User: The target is a bacterial nuclear transport factor 2 family protein.

Target sequence: MADRDDVLARLGRLEDERAVLRTLHRYCHAIDYGVESEWVDCFTSEGVFDTRYAAGQGMESARYSGRGELAAFIAQHPRAPKTKHKHVIAVPLIDLSGDRADASSYFELLLADDADRRIFAFGRYLDRLERCADGIWRFSLRIAEIESAGTDFPGR

Starting nanobody, numbered sequentially along the chain: EVQLVESGGGLVQPGGSLTLSCAASGFTFSDYIMAWYRQAPGKKRELVAGVNDEGRPIYMDSVKGRFTISRDNAKNSVYLQMNSLRAEDTAVYYCAASRFLALFRGYWGQGTLVTVSS

Predicted starting complex, target first:
Amino acid sequence: MADRDDVLARLGRLEDERAVLRTLHRYCHAIDYGVESEWVDCFTSEGVFDTRYAAGQGMESARYSGRGELAAFIAQHPRAPKTKHKHVIAVPLIDLSGDRADASSYFELLLADDADRRIFAFGRYLDRLERCADGIWRFSLRIAEIESAGTDFPGR
Amino acid sequence: EVQLVESGGGLVQPGGSLTLSCAASGFTFSDYIMAWYRQAPGKKRELVAGVNDEGRPIYMDSVKGRFTISRDNAKNSVYLQMNSLRAEDTAVYYCAASRFLALFRGYWGQGTLVTVSS
């Protein structure tokens, strides 16, 4: 009975880790294809999407807090099929603590146009998540830490 | 050569209106998010409004309801209709282009000055 309870607890942690990963993946699928309600649902009702750029690049961080601002952000974001891009994540590290999780992962934003395909940007996601009452894990905070982004124009 | 050329700035009284225009060339205009930014003396440059490649806009709270962004892909142009202007709208307004708003490293125009003063 003690061994069984330990096994069930370990299974629960593995299931939670996989559920956190699912949310990381849902984000990418939803933003690439413009599934706006699914993208917003990746966040808690007070969730924050925060973009940060390396200092000295003449760029400003942008912060979107709550469902209204998140909905406005995703509504203007380019989407397939017109924009051929992919948010690709890799190397996730997930630390669970009860109903909360911290995650970090790398991202690459792939972009294709008529003549070329390239990594347009890369960096990492720094995430805080919580398990909601419906059992779904959602971002309370997603920081997109942009380490590099290409130029928007060919030949520059 | 990529070019963004802003026009339409000027002096206007509070409550007045102006239309800013930006003519773009040297890139596939219809693939880009077009945006207006502004920079007041002593302040950081800030986003005012953007319009994506499919015509969907975003506005900062300070201008929502007063400003309207639009684009004309046939003319490679983006416009900012500014109504109910206030003194705090005084700034140099810049046209910008980028593939993604969250990853904005965009190309800037030269700017056009808007002064709202009695």

Advisor: All structures and effects on binding described here are computed predictions, not measurements.

User: What happens on changing the binder's leucine 103 to isoleucine?

Advisor: It is predicted to improve binding greatly, and is carried forward. In CDR3, Leu103 lies against the target's Phe120, Ala121 and Ile146. Isoleucine trades Ala121 for Phe107, suggesting that branching nearer the backbone suits this hydrophobic patch. Elsewhere, the binder's Ala102 gains a backbone hydrogen bond to target Tyr53, and framework residues Lys44 and Trp108 reach target Glu60 and Met59, respectively.

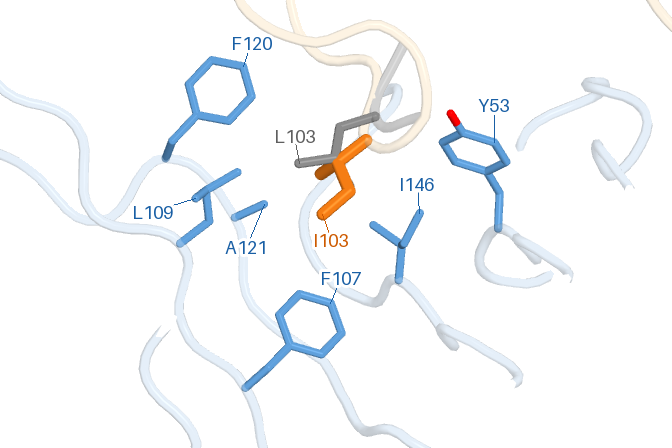
Leucine 103 to isoleucine, with the old side chain gray, the new one orange, and target residues including Phe107, Phe120 and Ile146 blue. Only one of the repeated predictions is pictured each time, with dashes for its possible hydrogen bonds; the text follows the consensus of the predictions, so the two can differ.

User: What about phenylalanine 104 to glycine together with arginine 105 to phenylalanine?

Advisor: The calculation disfavors this CDR3 pair against the best design so far. Phe104 rests on target Met59 and makes a backbone hydrogen bond to Tyr53, whereas glycine only grazes Tyr53. Arg105 contacts target Phe120 and forms a salt bridge with Asp152, while phenylalanine finds no lasting partner. The binder also shifts on the target. Either change could be responsible.

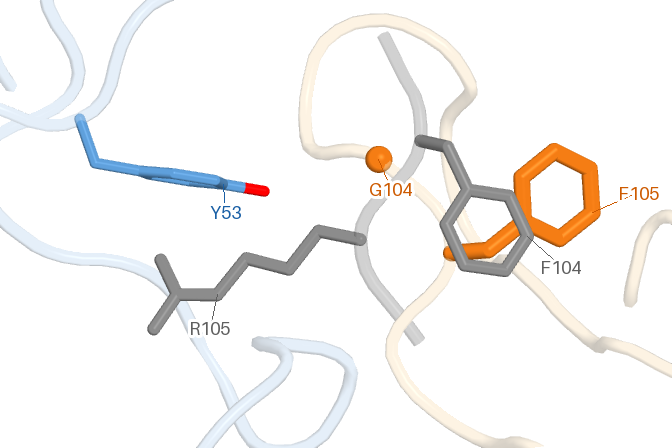
Phenylalanine 104 to glycine and arginine 105 to phenylalanine near target Tyr53, with the old binder overlaid on the new pose.

User: And phenylalanine 104 to tyrosine?

Advisor: This variant is predicted to bind more weakly. Tyrosine keeps the contacts with target Tyr53 and Met59, but its surroundings adjust: among other exchanges, binder Tyr37 loses Met59 and binder Ala102 loses its bond to Tyr53. The added hydroxyl may unsettle the neighboring fit.

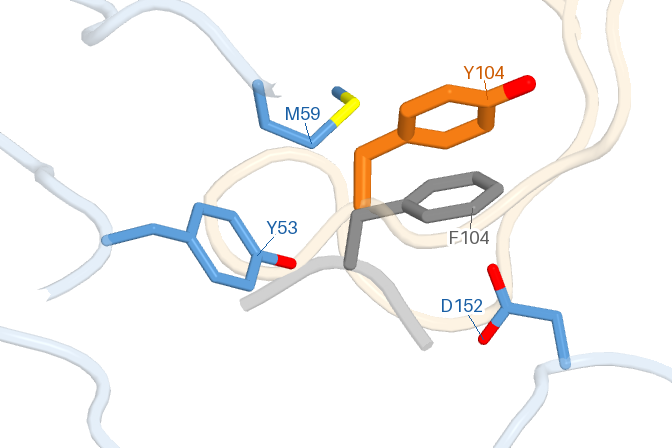
Phenylalanine 104 to tyrosine, with target Tyr53, Met59 and Asp152.

User: How does alanine 102 to tyrosine fare?

Advisor: Predicted binding is about the same, so alanine stays. This CDR3 residue already touches target Phe49 and Phe73. Tyrosine adds Thr51, His77 and a hydrogen bond to His87 on the target, but gives up the backbone bond to Tyr53. There appears to be room for a ring, with gains and losses perhaps cancelling.

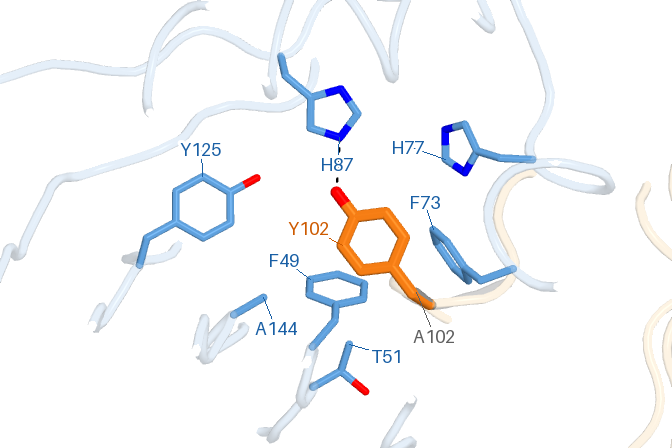
Alanine 102 to tyrosine among target Phe49, Thr51, Phe73, His77 and His87.

User: The next round changes asparagine 52 to glutamine and arginine 56 to lysine. What follows?

Advisor: Together these CDR2 changes are predicted to impair binding severely. Asn52 sits against target Gln76 and hydrogen-bonds to its backbone, while the longer glutamine only brushes Gln76 and Pro78. Lys56 replaces arginine's packing against target Ala75 with a bond between backbones. Losing the Asn52 bond may matter, but this round cannot separate the two changes.

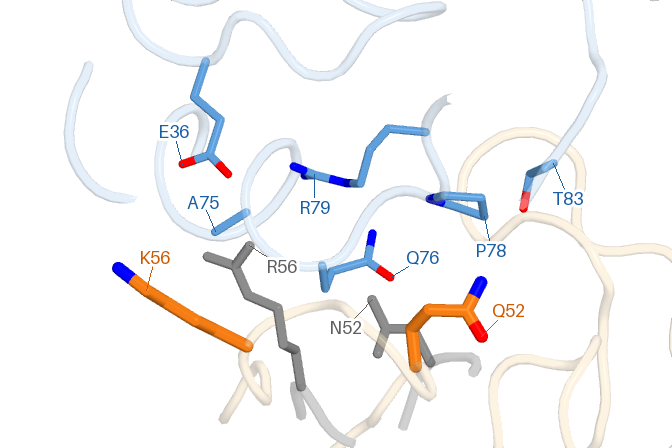
Asparagine 52 to glutamine and arginine 56 to lysine, near target Ala75, Gln76 and Pro78.

User: What does arginine 105 to glutamate do?

Advisor: It is favored by the calculation and joins Ile103 in the best design so far. Glutamate still lies against target Phe120, but lacks arginine's hydrogen bond to that residue's backbone and its salt bridge with target Asp152. The contacts show only losses, so they do not explain the gain.

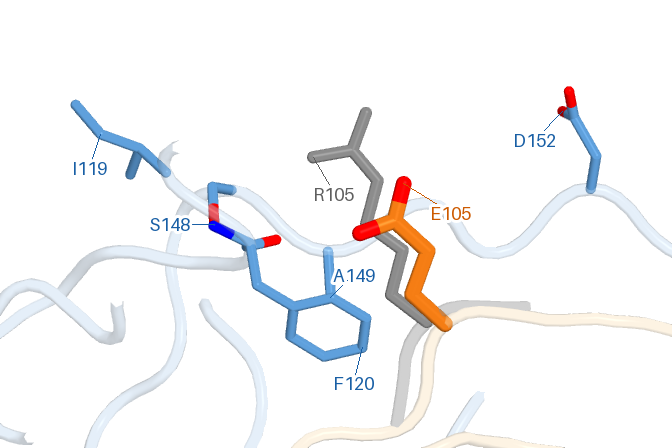
Arginine 105 to glutamate, with target Phe120, Ala149 and Asp152.

User: And isoleucine 58 to alanine?

Advisor: Binding is predicted to be much weaker. Ile58, in CDR2, nestles among target Tyr64, Ala72, Phe73 and Gln76. Alanine reaches only Gln76, probably because a lone methyl group cannot cover this largely nonpolar surface.

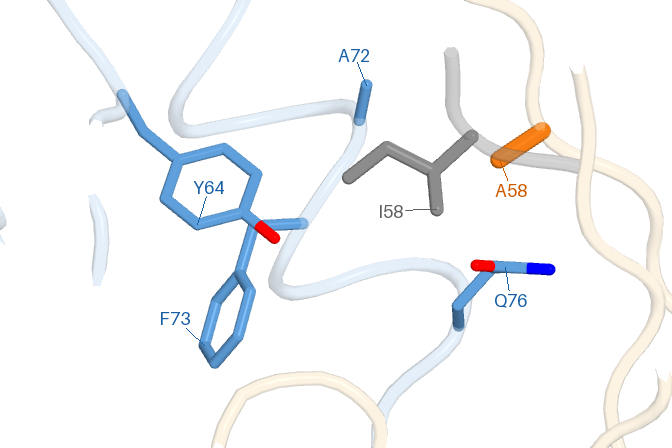
Isoleucine 58 to alanine beside target Tyr64, Ala72, Phe73 and Gln76.

User: What about aspartate 53 to glutamine?

Advisor: The calculation strongly disfavors it. Asp53 in CDR2 forms a salt bridge with target Lys82, whereas neutral glutamine merely skims target Pro78. Removing the lysine's charged partner is the likely cost.

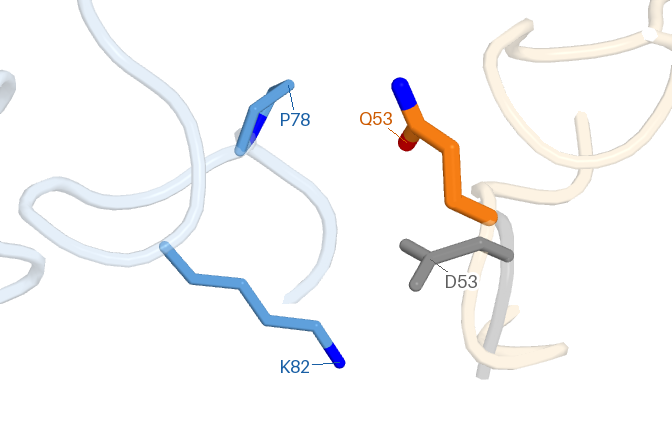
Aspartate 53 to glutamine, with target Pro78 and Lys82.

User: How does leucine 101 to phenylalanine turn out?

Advisor: It is predicted to impair binding greatly. Both side chains at this CDR3 position lean on target Gln76, so the contacts leave the result unexplained. A larger, flat ring may simply fit less comfortably.

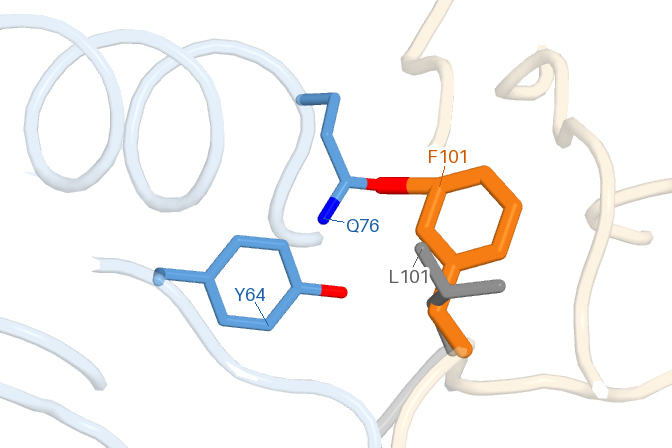
Leucine 101 to phenylalanine near target Tyr64 and Gln76.

User: And leucine 101 to glycine?

Advisor: This too is predicted to bind far more weakly. Glycine loses the contact with target Gln76, the binder settles differently, and its Ile33 leaves target Pro78. Glycine may also loosen the loop. With both a ring and no side chain disfavored, the position seems to prefer leucine's size and shape.

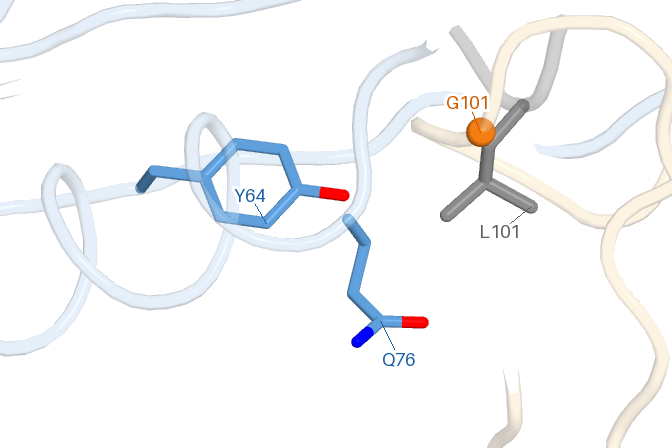
Leucine 101 to glycine near target Tyr64 and Gln76.

User: What comes of isoleucine 33 to glutamine with asparagine 52 to glutamine?

Advisor: The pair is heavily disfavored by the calculation. In CDR1, Gln33 keeps isoleucine's contact with target Pro78 and adds hydrogen bonds to Gln76, while the binder's Gln52 this time preserves asparagine's contacts. However, binder Ile58 loses target Ala72 and Phe73. New hydrogen bonds may not repay lost packing and the cost of stripping water from polar groups, though neither change is isolated.

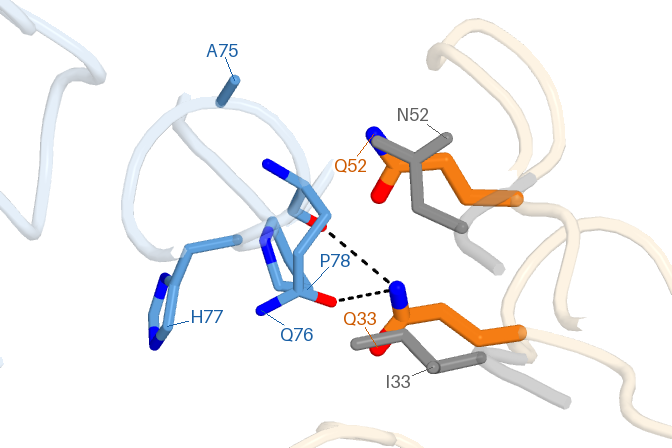
Isoleucine 33 to glutamine and asparagine 52 to glutamine, along target Ala75 through Pro78.

User: What about phenylalanine 100 to tyrosine?

Advisor: The calculation is essentially indifferent, and phenylalanine stays. Phe100 in CDR3 contacts target His77, Pro78, Thr83, His85, Leu109, Leu111 and Phe120. Tyrosine hydrogen-bonds to His85 but loses Thr83 and Leu111, apparently an even trade.

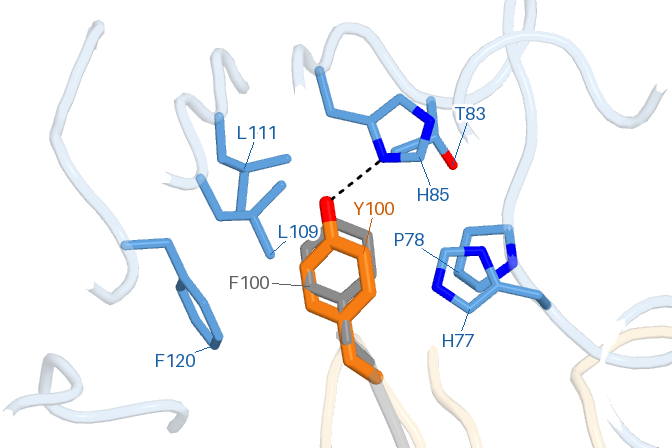
Phenylalanine 100 to tyrosine among target His77, Pro78, His85, Leu109 and Phe120.

User: And serine 30 to tyrosine with isoleucine 33 to tyrosine?

Advisor: These CDR1 changes are predicted to impair binding sharply. Ser30 lightly touches target Lys82, while Tyr30 has no consistent partner. Position 33 moves from target Pro78 to Gln76. Both rounds that replace Ile33 fare badly, which suggests it suits the proline, but each includes another change.

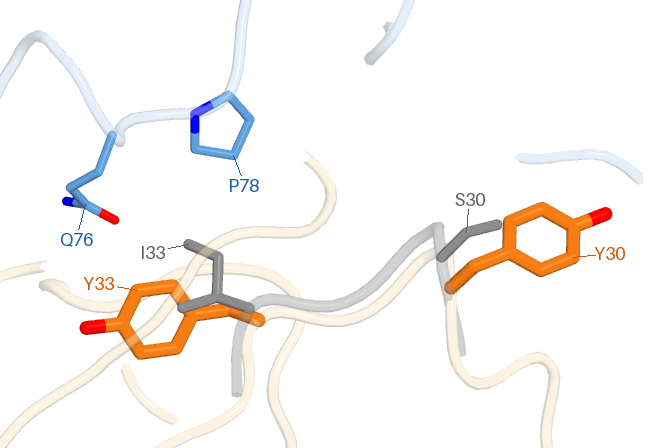
Serine 30 to tyrosine and isoleucine 33 to tyrosine, with target Gln76 and Pro78.

User: What happens with phenylalanine 100 to aspartate?

Advisor: Predicted binding hardly moves, so the best design so far stands. Of the ring's many target contacts, aspartate retains only Phe120. Meanwhile, binder Glu105 gains a salt bridge with target Arg118, and binder Ser30 a backbone hydrogen bond to target Lys82. These may compensate: a residue with extensive contacts is not necessarily indispensable.

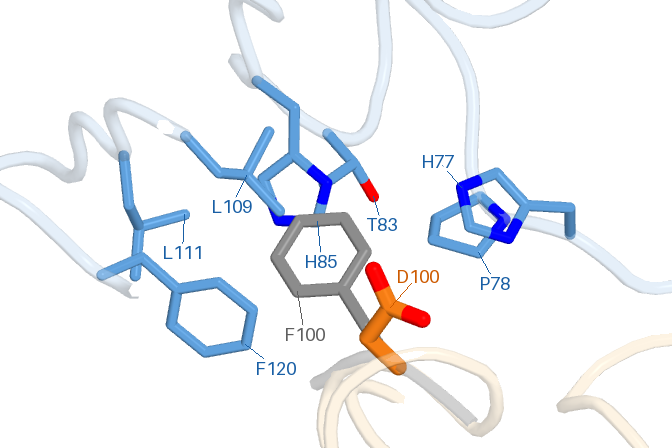
Phenylalanine 100 to aspartate, with target His77, His85, Leu109, Leu111 and Phe120.

User: How about isoleucine 58 to phenylalanine?

Advisor: Much weaker binding is predicted. Like alanine, phenylalanine keeps target Gln76 but loses Tyr64, Ala72 and Phe73. Being hydrophobic seems insufficient here, as the side chain probably needs the appropriate size and shape too.

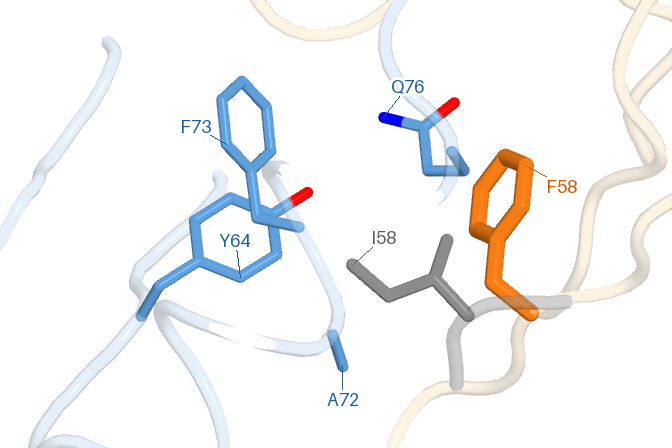
Isoleucine 58 to phenylalanine beside target Tyr64, Ala72, Phe73 and Gln76.

User: And isoleucine 58 to leucine together with phenylalanine 100 to aspartate?

Advisor: The combination is predicted to improve binding, and both changes are carried forward. Leucine preserves isoleucine's contacts with target Tyr64, Ala72, Phe73 and Gln76. Asp100 again keeps only target Phe120, and the links from binder Glu105 to target Arg118 and binder Ser30 to target Lys82 reappear. Since aspartate alone makes little difference, leucine seems to supply the gain, by itself or in cooperation with it. The contacts do not reveal how.

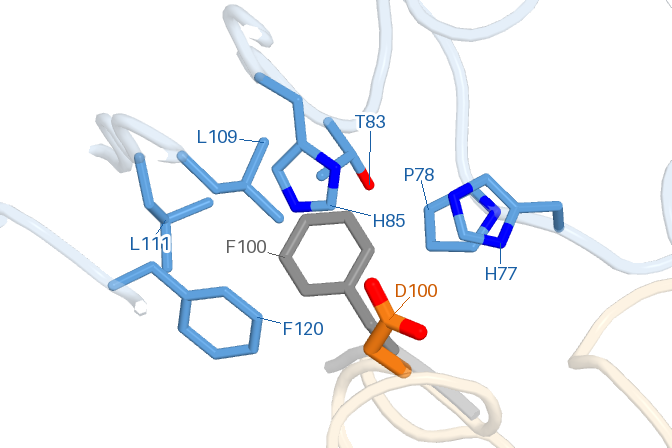
Phenylalanine 100 to aspartate in this paired round, with target His77, His85, Leu109 and Phe120.

User: What does arginine 99 to lysine do?

Advisor: It leaves predicted binding about level and is not kept. Arg99 in CDR3 only grazes target Pro78 and Asp113, while lysine rests against target Phe120. Elsewhere, binder Arg56 loses a hydrogen bond to target Ala75 but also moves away from the target's like-charged Arg79, effects that may offset each other.

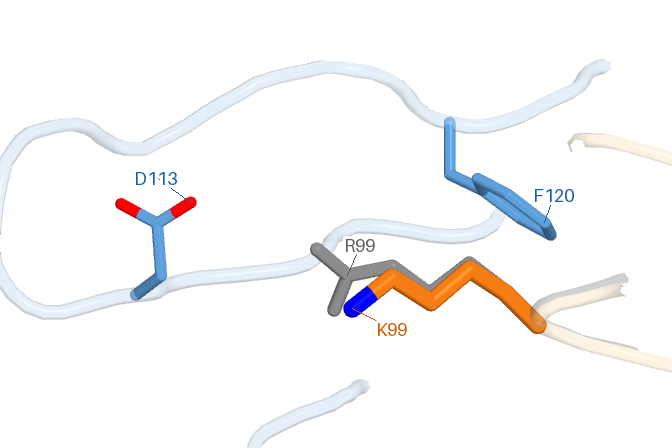
Arginine 99 to lysine, with target Asp113 and Phe120.

User: Which design is best overall, and what does this target want from a binder?

Advisor: The best design combines isoleucine 58 to leucine, phenylalanine 100 to aspartate, leucine 103 to isoleucine and arginine 105 to glutamate. It is predicted to bind far more tightly than the start, and its interface is modelled with confidence.

Final sequence: EVQLVESGGGLVQPGGSLTLSCAASGFTFSDYIMAWYRQAPGKKRELVAGVNDEGRPLYMDSVKGRFTISRDNAKNSVYLQMNSLRAEDTAVYYCAASRDLAIFEGYWGQGTLVTVSS

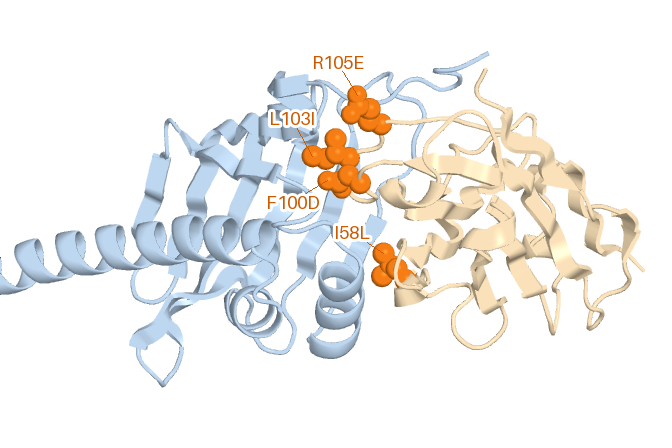
The whole final complex, with the target pale blue, the binder pale orange, and side chains that differ from the start as orange spheres.

The predictions favor medium-sized, branched hydrophobic side chains at three binder positions: Ile103 against the target's Phe120, Ala121 and Ile146; Leu58 against its Tyr64, Ala72, Phe73 and Gln76; and Leu101 against its Gln76. Shape appears to count, since even exchanging leucine and isoleucine can alter the outcome.

They also favor Asp53 paired with target Lys82, phenylalanine at 104 against target Met59, and glutamate at 105, which in the final design pairs with target Arg118. Keeping Ile33 on target Pro78 and Asn52 on target Gln76 looks preferable, though that evidence comes from paired changes. Positions 99, 100 and 102 tolerate the replacements tried.

The calculations argue against aromatic rings or very small residues at 58 and 101, against neutral glutamine at 53, and against an added hydroxyl at 104. Extra contacts or hydrogen bonds alone do not reliably improve predicted binding.